Scientist: A phenylalanine sits on a strand of our target, beside hydrophobic helix residues. The target is a Flavobacterium RelE/ParE family toxin from a type II toxin-antitoxin system, and the binder is an antibody Fv, numbered sequentially along each chain.

Target: MRKLEFSERSLKEIRNTVDYLKVKWSERISDNFLKELKRNIDLIQINPELFPISEFEGLRKCVVSKQTSVFFIIKNNIVYIVSVFDTRQNPNKIKELKL

Starting design: VH: EVQLVESGGGLVQPGGSLRLSCAASGFTFSSHFMNWVRQAPGKGLEWVGEIESKSLSYTTHYAESVKGRFTISRDDSKNSLYLQMNSLKTEDTAVYYCARLSDKFIFTENDNDRKSPWGQGTTVTVSS VL: DIVMTQTPLSLSVTPGQPASISCKSSQSVKLSWIYTGLNWVLQKPGQSPQRLIYEVSNRDSGVPDRFSGSGSGTDFTLKISRVEAEDVGVYYCMQDLSLDTFGQGTKLEIK

Backbone model:
Amino acid sequence: MRKLEFSERSLKEIRNTVDYLKVKWSERISDNFLKELKRNIDLIQINPELFPISEFEGLRKCVVSKQTSVFFIIKNNIVYIVSVFDTRQNPNKIKELKL
Amino acid sequence: EVQLVESGGGLVQPGGSLRLSCAASGFTFSSHFMNWVRQAPGKGLEWVGEIESKSLSYTTHYAESVKGRFTISRDDSKNSLYLQMNSLKTEDTAVYYCARLSDKFIFTENDNDRKSPWGQGTTVTVSS
Amino acid sequence: DIVMTQTPLSLSVTPGQPASISCKSSQSVKLSWIYTGLNWVLQKPGQSPQRLIYEVSNRDSGVPDRFSGSGSGTDFTLKISRVEAEDVGVYYCMQDLSLDTFGQGTKLEIK
Repeated sequence: MRKLEFSERSLKEIRNTVDYLKVKWSERISDNFLKELKRNIDLIQINPELFPISEFEGLRKCVVSKQTSVFFIIKNNIVYIVSVFDTRQNPNKIKELKL
Repeated sequence: EVQLVESGGGLVQPGGSLRLSCAASGFTFSSHFMNWVRQAPGKGLEWVGEIESKSLSYTTHYAESVKGRFTISRDDSKNSLYLQMNSLKTEDTAVYYCARLSDKFIFTENDNDRKSPWGQGTTVTVSS
Repeated sequence: DIVMTQTPLSLSVTPGQPASISCKSSQSVKLSWIYTGLNWVLQKPGQSPQRLIYEVSNRDSGVPDRFSGSGSGTDFTLKISRVEAEDVGVYYCMQDLSLDTFGQGTKLEIK
């Protein structure tokens, strides 16, 4: 099982998504987002190489749900989460994915 | 060697302005949030504000006590952080530190990017 | 704003004895299973602050293993198993989950 690290971008995106879902929807919807995120990141940590390389500079992509994708890179024994993108909060920001 | 060096402190009258600088070296400056923290004489540490990295569009945040009066900026090409202080008050008297408060898991194999360096501080005295 | 409250504010310890500092936050500094933004910073006399512990319990490089951090959610503790003369100074807890805020500080002295 590989070590897990989150970028500053991904932490901010997760926090913003949680806050948005709580305000706009409910705490239950926000909790479900976090639960599904955990389930999928656990799969990434077990076997990150099963996830396809995305179009963004060698980042791999894990589709969590219709709204949520995780972008990450593998180096040595580390899975580094670069971005957690949720279309409900940032529908037009996918082109700015870097690092 | 990771290093942060503040400069520009001094004596200024209430209502005056002062600009502090912080020179950074030994780490990937453009990848990090940078912070100003101050310490009034005989008091504890007080966060002043932050400026986010280039990847987060250099967004700034401030403590309520300085919002509207202080402006944080950075120049990644010069590895420099700045604090513009306007409308200074006597309660702004403090040692001002430039700091990297969090490593935020920057994708790097450089151990210097996983440290939390602080500068030696520069003293600002606001007095009539 | 997340308020960080430390107890005690002053602590006098015989060398070789343990010390314990409590830090409580007004709101959780935990982002679910992902991150807990609780850190400990030491300012030795006449020196700039330096981080000792990040993410609750991880010691920074060069920090002796007599320092340990623990806690969850809103309640955190820094322990020093055997206080040495070089440990004197002011200890701050600091949260970095929602901006950055410091506790009031705990002054550690040798008696």

Colleague: That is target Phe6, which the light chain's CDR-L1 loop covers. The structures here are models, so every effect on binding is a prediction too, with nothing measured.

Scientist: Light Ile34 rests against target Phe6 and Ile14. What does Ile34→Leu do?

Colleague: Predicted binding is far weaker, and no reliable pose emerges. Leucine is equally large and similarly hydrophobic, so the position of the branch probably matters.

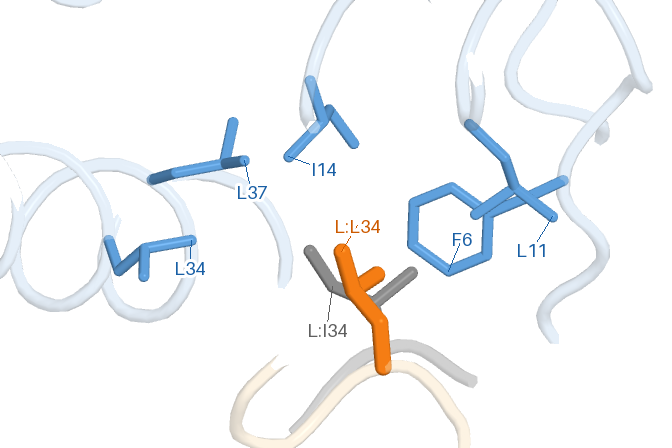
Light Ile34→Leu near target Phe6 and Ile14, with the old side chain gray, the new one orange and target residues blue. Throughout, dashed lines are the polar contacts of just the one model drawn; the description keeps to bonds found in a majority of the models.

Scientist: How about heavy Glu109→Asp/light Ile34→Trp? The glutamate only grazes target Lys75 and Asn76.

Colleague: That candidate comes out far behind in the prediction, with no dependable placement. Tryptophan may crowd the isoleucine's space, though the two effects can't be separated.

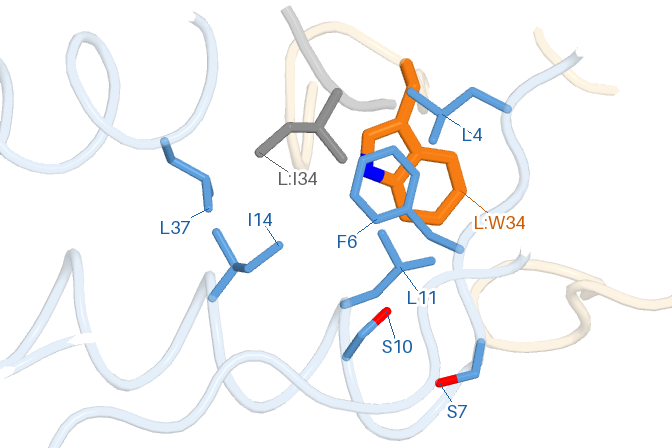
Light Ile34→Trp, laid onto the earlier design's pose, near target Phe6, Leu11 and Ile14.

Scientist: Take heavy Glu109→Tyr/light Trp33→Leu. That tryptophan lies against target Phe6, Leu37, Lys38 and Ile41, and hydrogen-bonds to the backbone of target Leu34.

Colleague: It is much less likely to bind, by the model, and its contacts are uncertain. Leucine lacks the broad ring and its hydrogen-bond donor, a plausible cause, but the tyrosine could contribute.

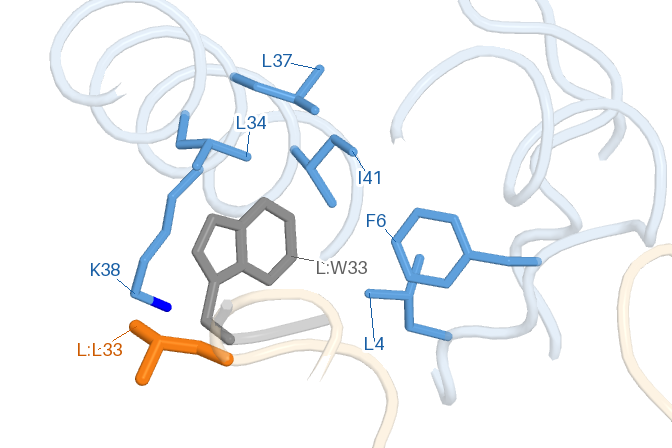
Light Trp33→Leu, laid onto the earlier design's pose, beside target Phe6, Leu37, Lys38 and Ile41.

Scientist: Light Ser32 touches target Leu34. What happens with Ser32→Glu?

Colleague: Predicted binding is weaker. Glutamate keeps that contact, but light Trp33 loses its hydrogen bond and light Leu31 comes off target Arg15. The longer, charged side chain seems to shift the loop.

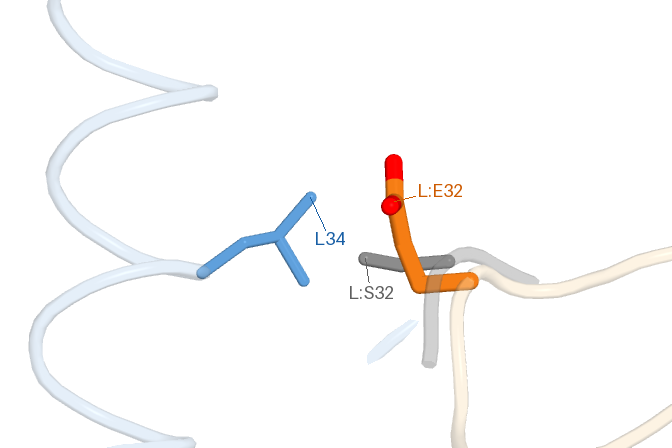
Light Ser32→Glu next to target Leu34.

Scientist: And light Leu31→Val, where leucine leans on target Ile14 and Arg15?

Colleague: That is a much poorer predicted binder, without a trustworthy pose. Valine is shorter and branches nearer the backbone, so it may fit those helix residues badly.

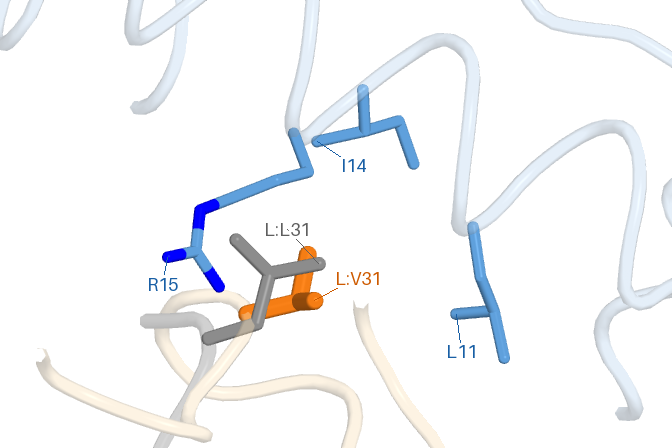
Light Leu31→Val near target Leu11, Ile14 and Arg15.

Scientist: Consider heavy Phe107→Ile/light Trp33→Phe. Heavy Phe107, in CDR-H3, covers target Ile73, Lys75 and Tyr80, and its backbone hydrogen-bonds to that tyrosine.

Colleague: The prediction is about level, so the starting design remains the current lead. Heavy Ile107 touches target Tyr80 and Val82, while light Phe33 keeps target Leu37, Lys38 and Ile41. Both hydrogen bonds go, as does some packing, including light Leu31 against target Arg15. The contacts don't explain why this costs so little.

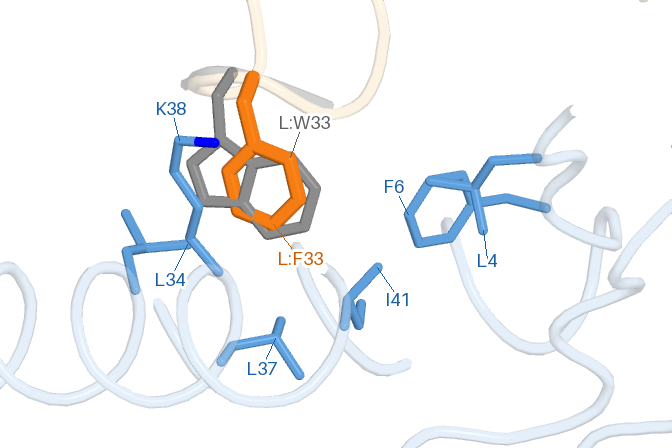
Light Trp33→Phe among target Phe6, Leu37, Lys38 and Ile41.

Scientist: Heavy Ser102 just brushes target Glu8. What about Ser102→Glu?

Colleague: Predicted binding hardly changes. The new glutamate lies against target Glu8, so added contact may offset repulsion between the two acids.

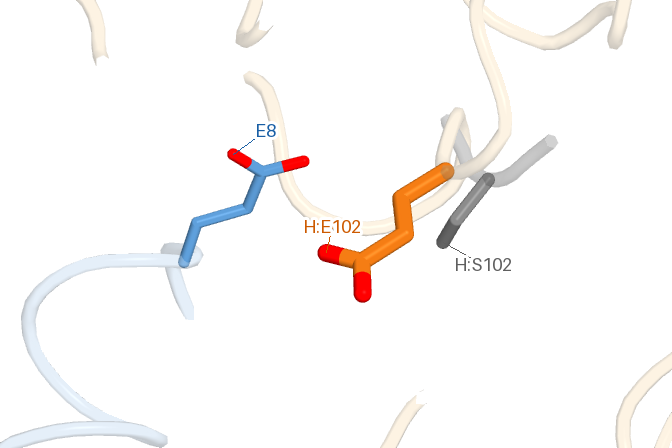
Heavy Ser102→Glu beside target Glu8.

Scientist: Back at the contact with target Phe6 and Ile14, how does light Ile34→Tyr fare?

Colleague: It is predicted to bind far worse, and its placement is unresolved. Together with the leucine result, this suggests a space that suits isoleucine's particular shape.

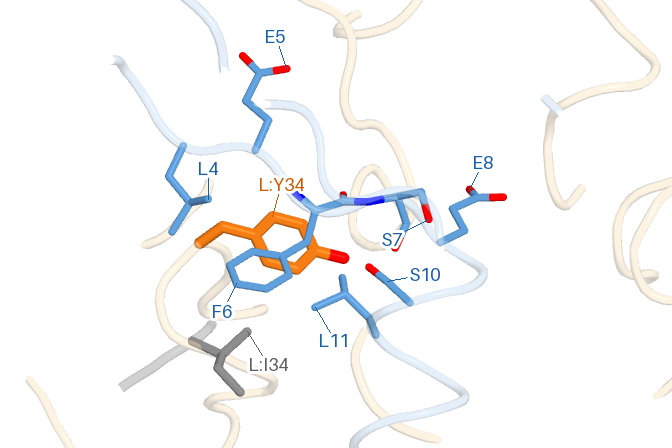
Light Ile34→Tyr, laid onto the earlier design's pose, near target Phe6, Ser7 and Leu11.

Scientist: What if light Leu31→Ile changes the side chain facing target Ile14 and Arg15?

Colleague: It comes out behind in the prediction, again with no reliable pose. Isoleucine keeps leucine's size but shares valine's branching next to the backbone, which may be the difficulty for both.

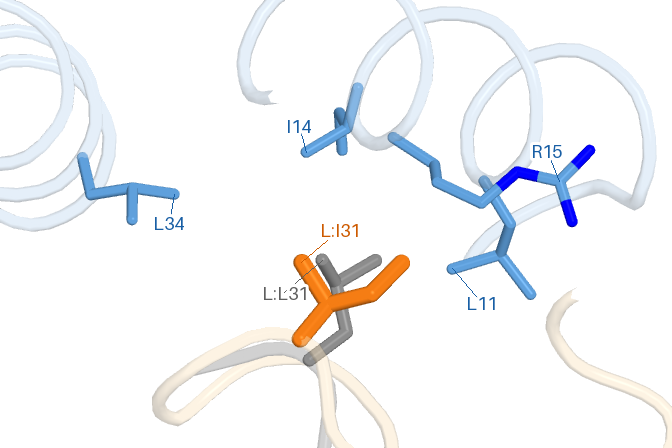
Light Leu31→Ile near target Ile14, Arg15 and Leu34.

Scientist: Heavy Glu52, in CDR-H2, forms a salt bridge with target Lys12. What comes of heavy Glu52→Asp/light Trp33→Phe?

Colleague: Predicted binding is much weaker, and the contacts can't be read with confidence. Light Phe33 is tolerated in another pairing, so suspicion falls on aspartate's shorter reach or on the combination.

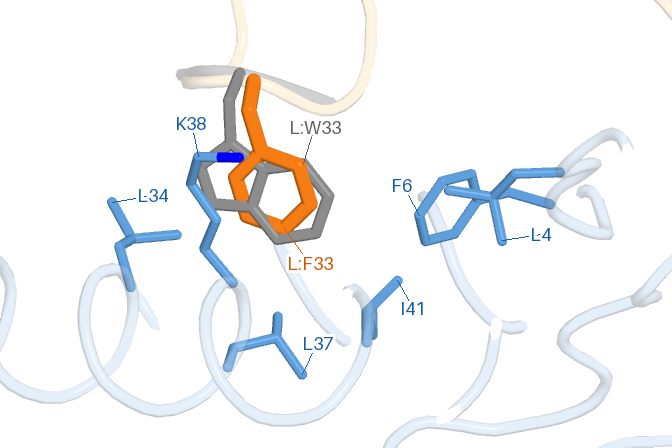
Light Trp33→Phe with target Phe6, Leu34, Leu37 and Lys38.

Scientist: And heavy Ser102→Gly/Glu109→Arg? The serine skims target Glu8, and the glutamate skims target Lys75 and Asn76.

Colleague: The candidate is about as likely to bind, by the model. Glycine still grazes target Glu8, and arginine finds no lasting partner. Heavy Glu52 and Ser55 gain packing against target Lys12 and Arg9, respectively. Both edited positions seem peripheral here.

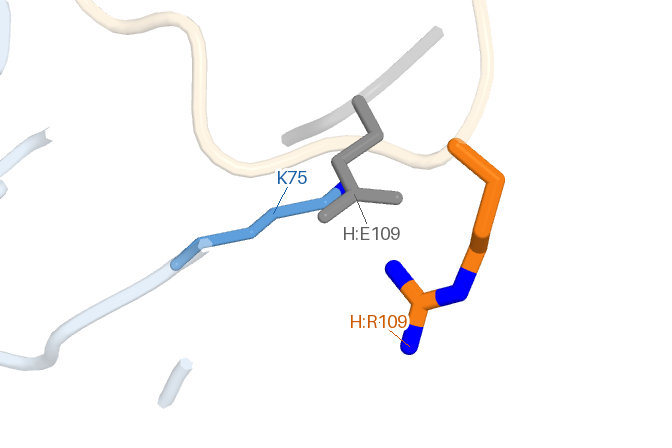
Heavy Glu109→Arg near target Lys75, with the old binder laid onto the new pose.

Scientist: What does heavy Glu52→Arg do at the salt bridge to target Lys12?

Colleague: It makes a poorer predicted binder. Arginine puts positive charge beside the lysine, and that probably outweighs a new contact between heavy Phe105 and target Glu8. The drop is smaller than with the aspartate pairing, so a lost bridge alone may not explain that earlier result.

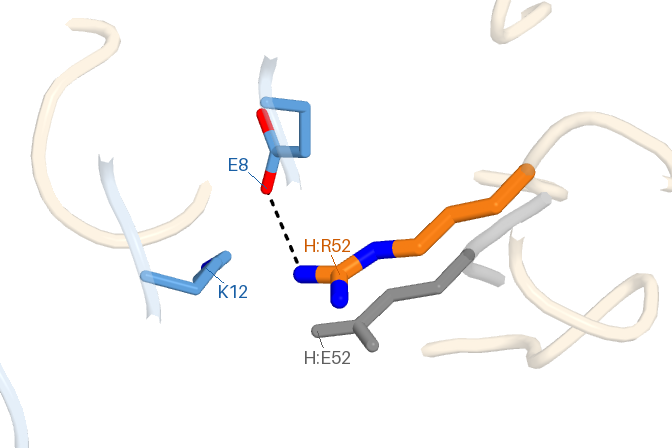
Heavy Glu52→Arg near target Glu8 and Lys12.

Scientist: Heavy Asp103 makes only glancing contact with target Glu8. How does Asp103→Ser do?

Colleague: Predicted binding is stronger, and this becomes the current lead. The serine has no steady target contact, but neighboring heavy Ser102 now hydrogen-bonds to target Glu8. Removing a negative charge near that glutamate probably eases repulsion.

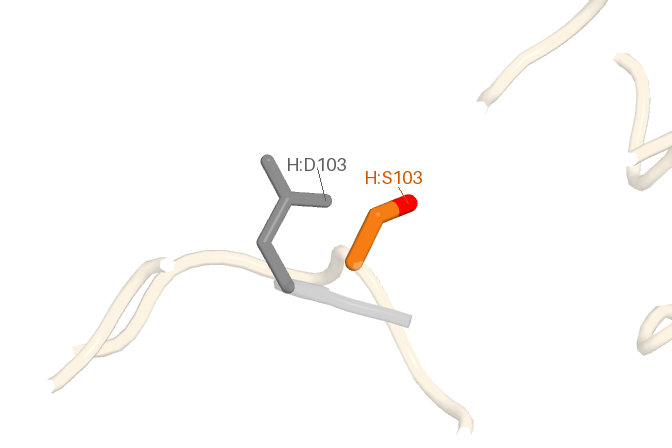
Heavy Asp103→Ser, with no target residue close enough to be drawn.

Scientist: From there, what about heavy Ser102→Val/light Ser32→Glu? The first serine holds that hydrogen bond, and the second touches target Leu34.

Colleague: It is predicted to bind worse than the current lead. Valine has no hydroxyl and scarcely reaches target Glu8. Light Trp33 loses its hydrogen bond, and light Leu31 and Leu97 lose their packing against target Arg15. This resembles light Ser32→Glu alone, so valine's share is unclear.

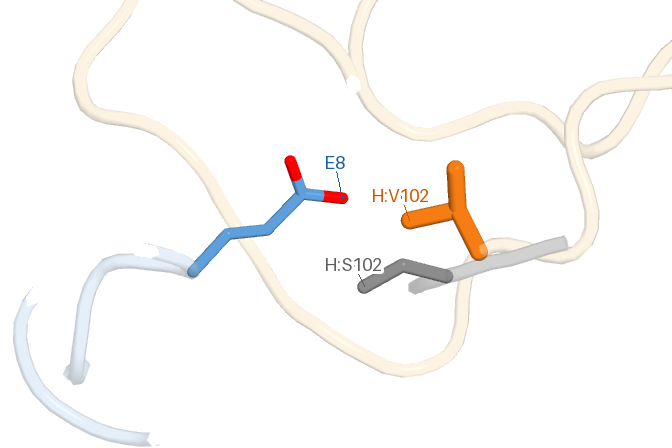
Heavy Ser102→Val beside target Glu8.

Scientist: Take heavy Ile106→Pro/light Asp96→Leu. Neither original residue contacts the target consistently.

Colleague: The pair comes out ahead in the prediction, and both edits join the current lead. Proline just brushes target Tyr80, leucine makes no stable contact, and heavy Glu109 loses its packing against target Lys75. Contacts don't explain the gain. Proline might stiffen CDR-H3, or removing the acid might help, but neither edit is isolated.

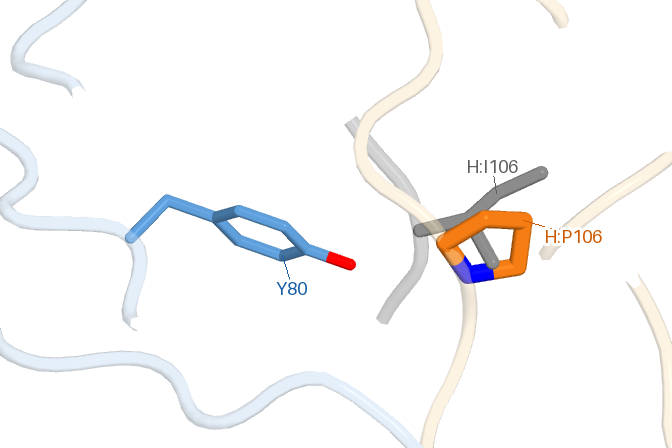
Heavy Ile106→Pro near target Tyr80.

Scientist: And light Trp33→Phe/Leu96→Thr? The tryptophan still spans target Phe6 and the nearby helix, while the leucine has no regular target partner.

Colleague: Predicted binding is essentially unchanged, so the current lead stays. Phenylalanine keeps target Leu37, Lys38 and Ile41 but gives up target Phe6 and the hydrogen bond. Threonine has no steady contact either. An aromatic ring against that helix may be enough here.

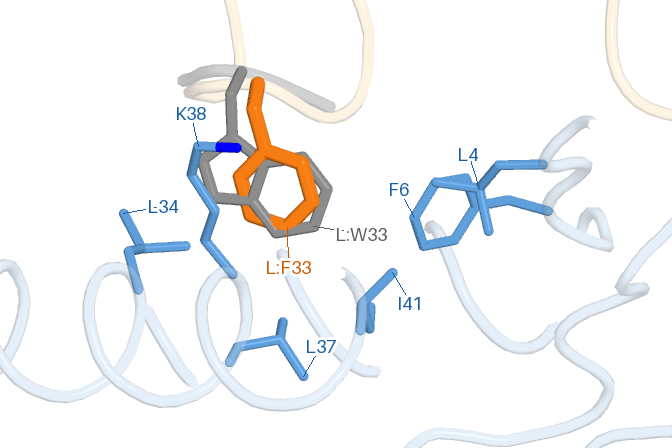
Light Trp33→Phe facing target Leu37, Lys38 and Ile41.

Scientist: Which candidate is best overall?

Colleague: The one carrying heavy Asp103→Ser/heavy Ile106→Pro/light Asp96→Leu. It is predicted to bind far better than the start, with a confidently modelled interface.

Its sequence: VH: EVQLVESGGGLVQPGGSLRLSCAASGFTFSSHFMNWVRQAPGKGLEWVGEIESKSLSYTTHYAESVKGRFTISRDDSKNSLYLQMNSLKTEDTAVYYCARLSSKFPFTENDNDRKSPWGQGTTVTVSS VL: DIVMTQTPLSLSVTPGQPASISCKSSQSVKLSWIYTGLNWVLQKPGQSPQRLIYEVSNRDSGVPDRFSGSGSGTDFTLKISRVEAEDVGVYYCMQLLSLDTFGQGTKLEIK

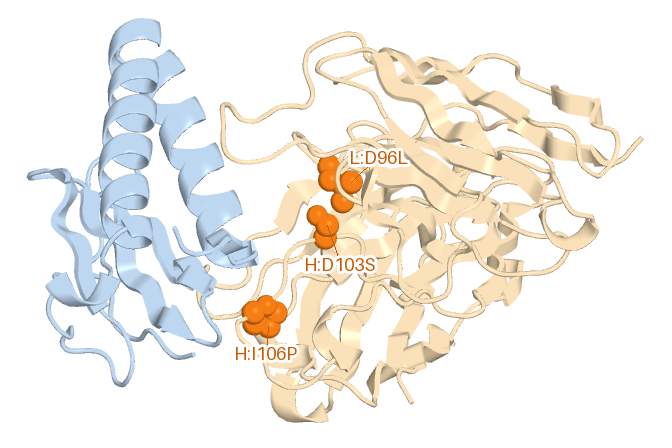
The whole final complex, target pale blue and binder pale orange, with side chains that differ from the start as orange spheres.

Scientist: So what does this target want from a binder?

Colleague: On the light chain, the predictions favor closely fitted hydrophobic side chains: Ile34 against target Phe6 and Ile14, Leu31 against target Ile14 and Arg15, and an aromatic ring at 33 against target Leu37, Lys38 and Ile41. Tryptophan is the safer ring, with a small serine beside it at 32.

On the heavy chain, they favor complementary charges. In the best design, Glu50 and Glu52 pair with target Lys12, Glu109 pairs with target Lys75, and Arg100 and Ser102 hold target Glu8. Heavy Phe107 supplies a hydrophobic contact around target Tyr80. Behind these contacts, they favor serine at heavy 103, and proline at heavy 106 together with an uncharged light 96.

They disfavor leucine or large rings at light 34, valine or isoleucine at light 31, glutamate at light 32, and positive charge facing target Lys12.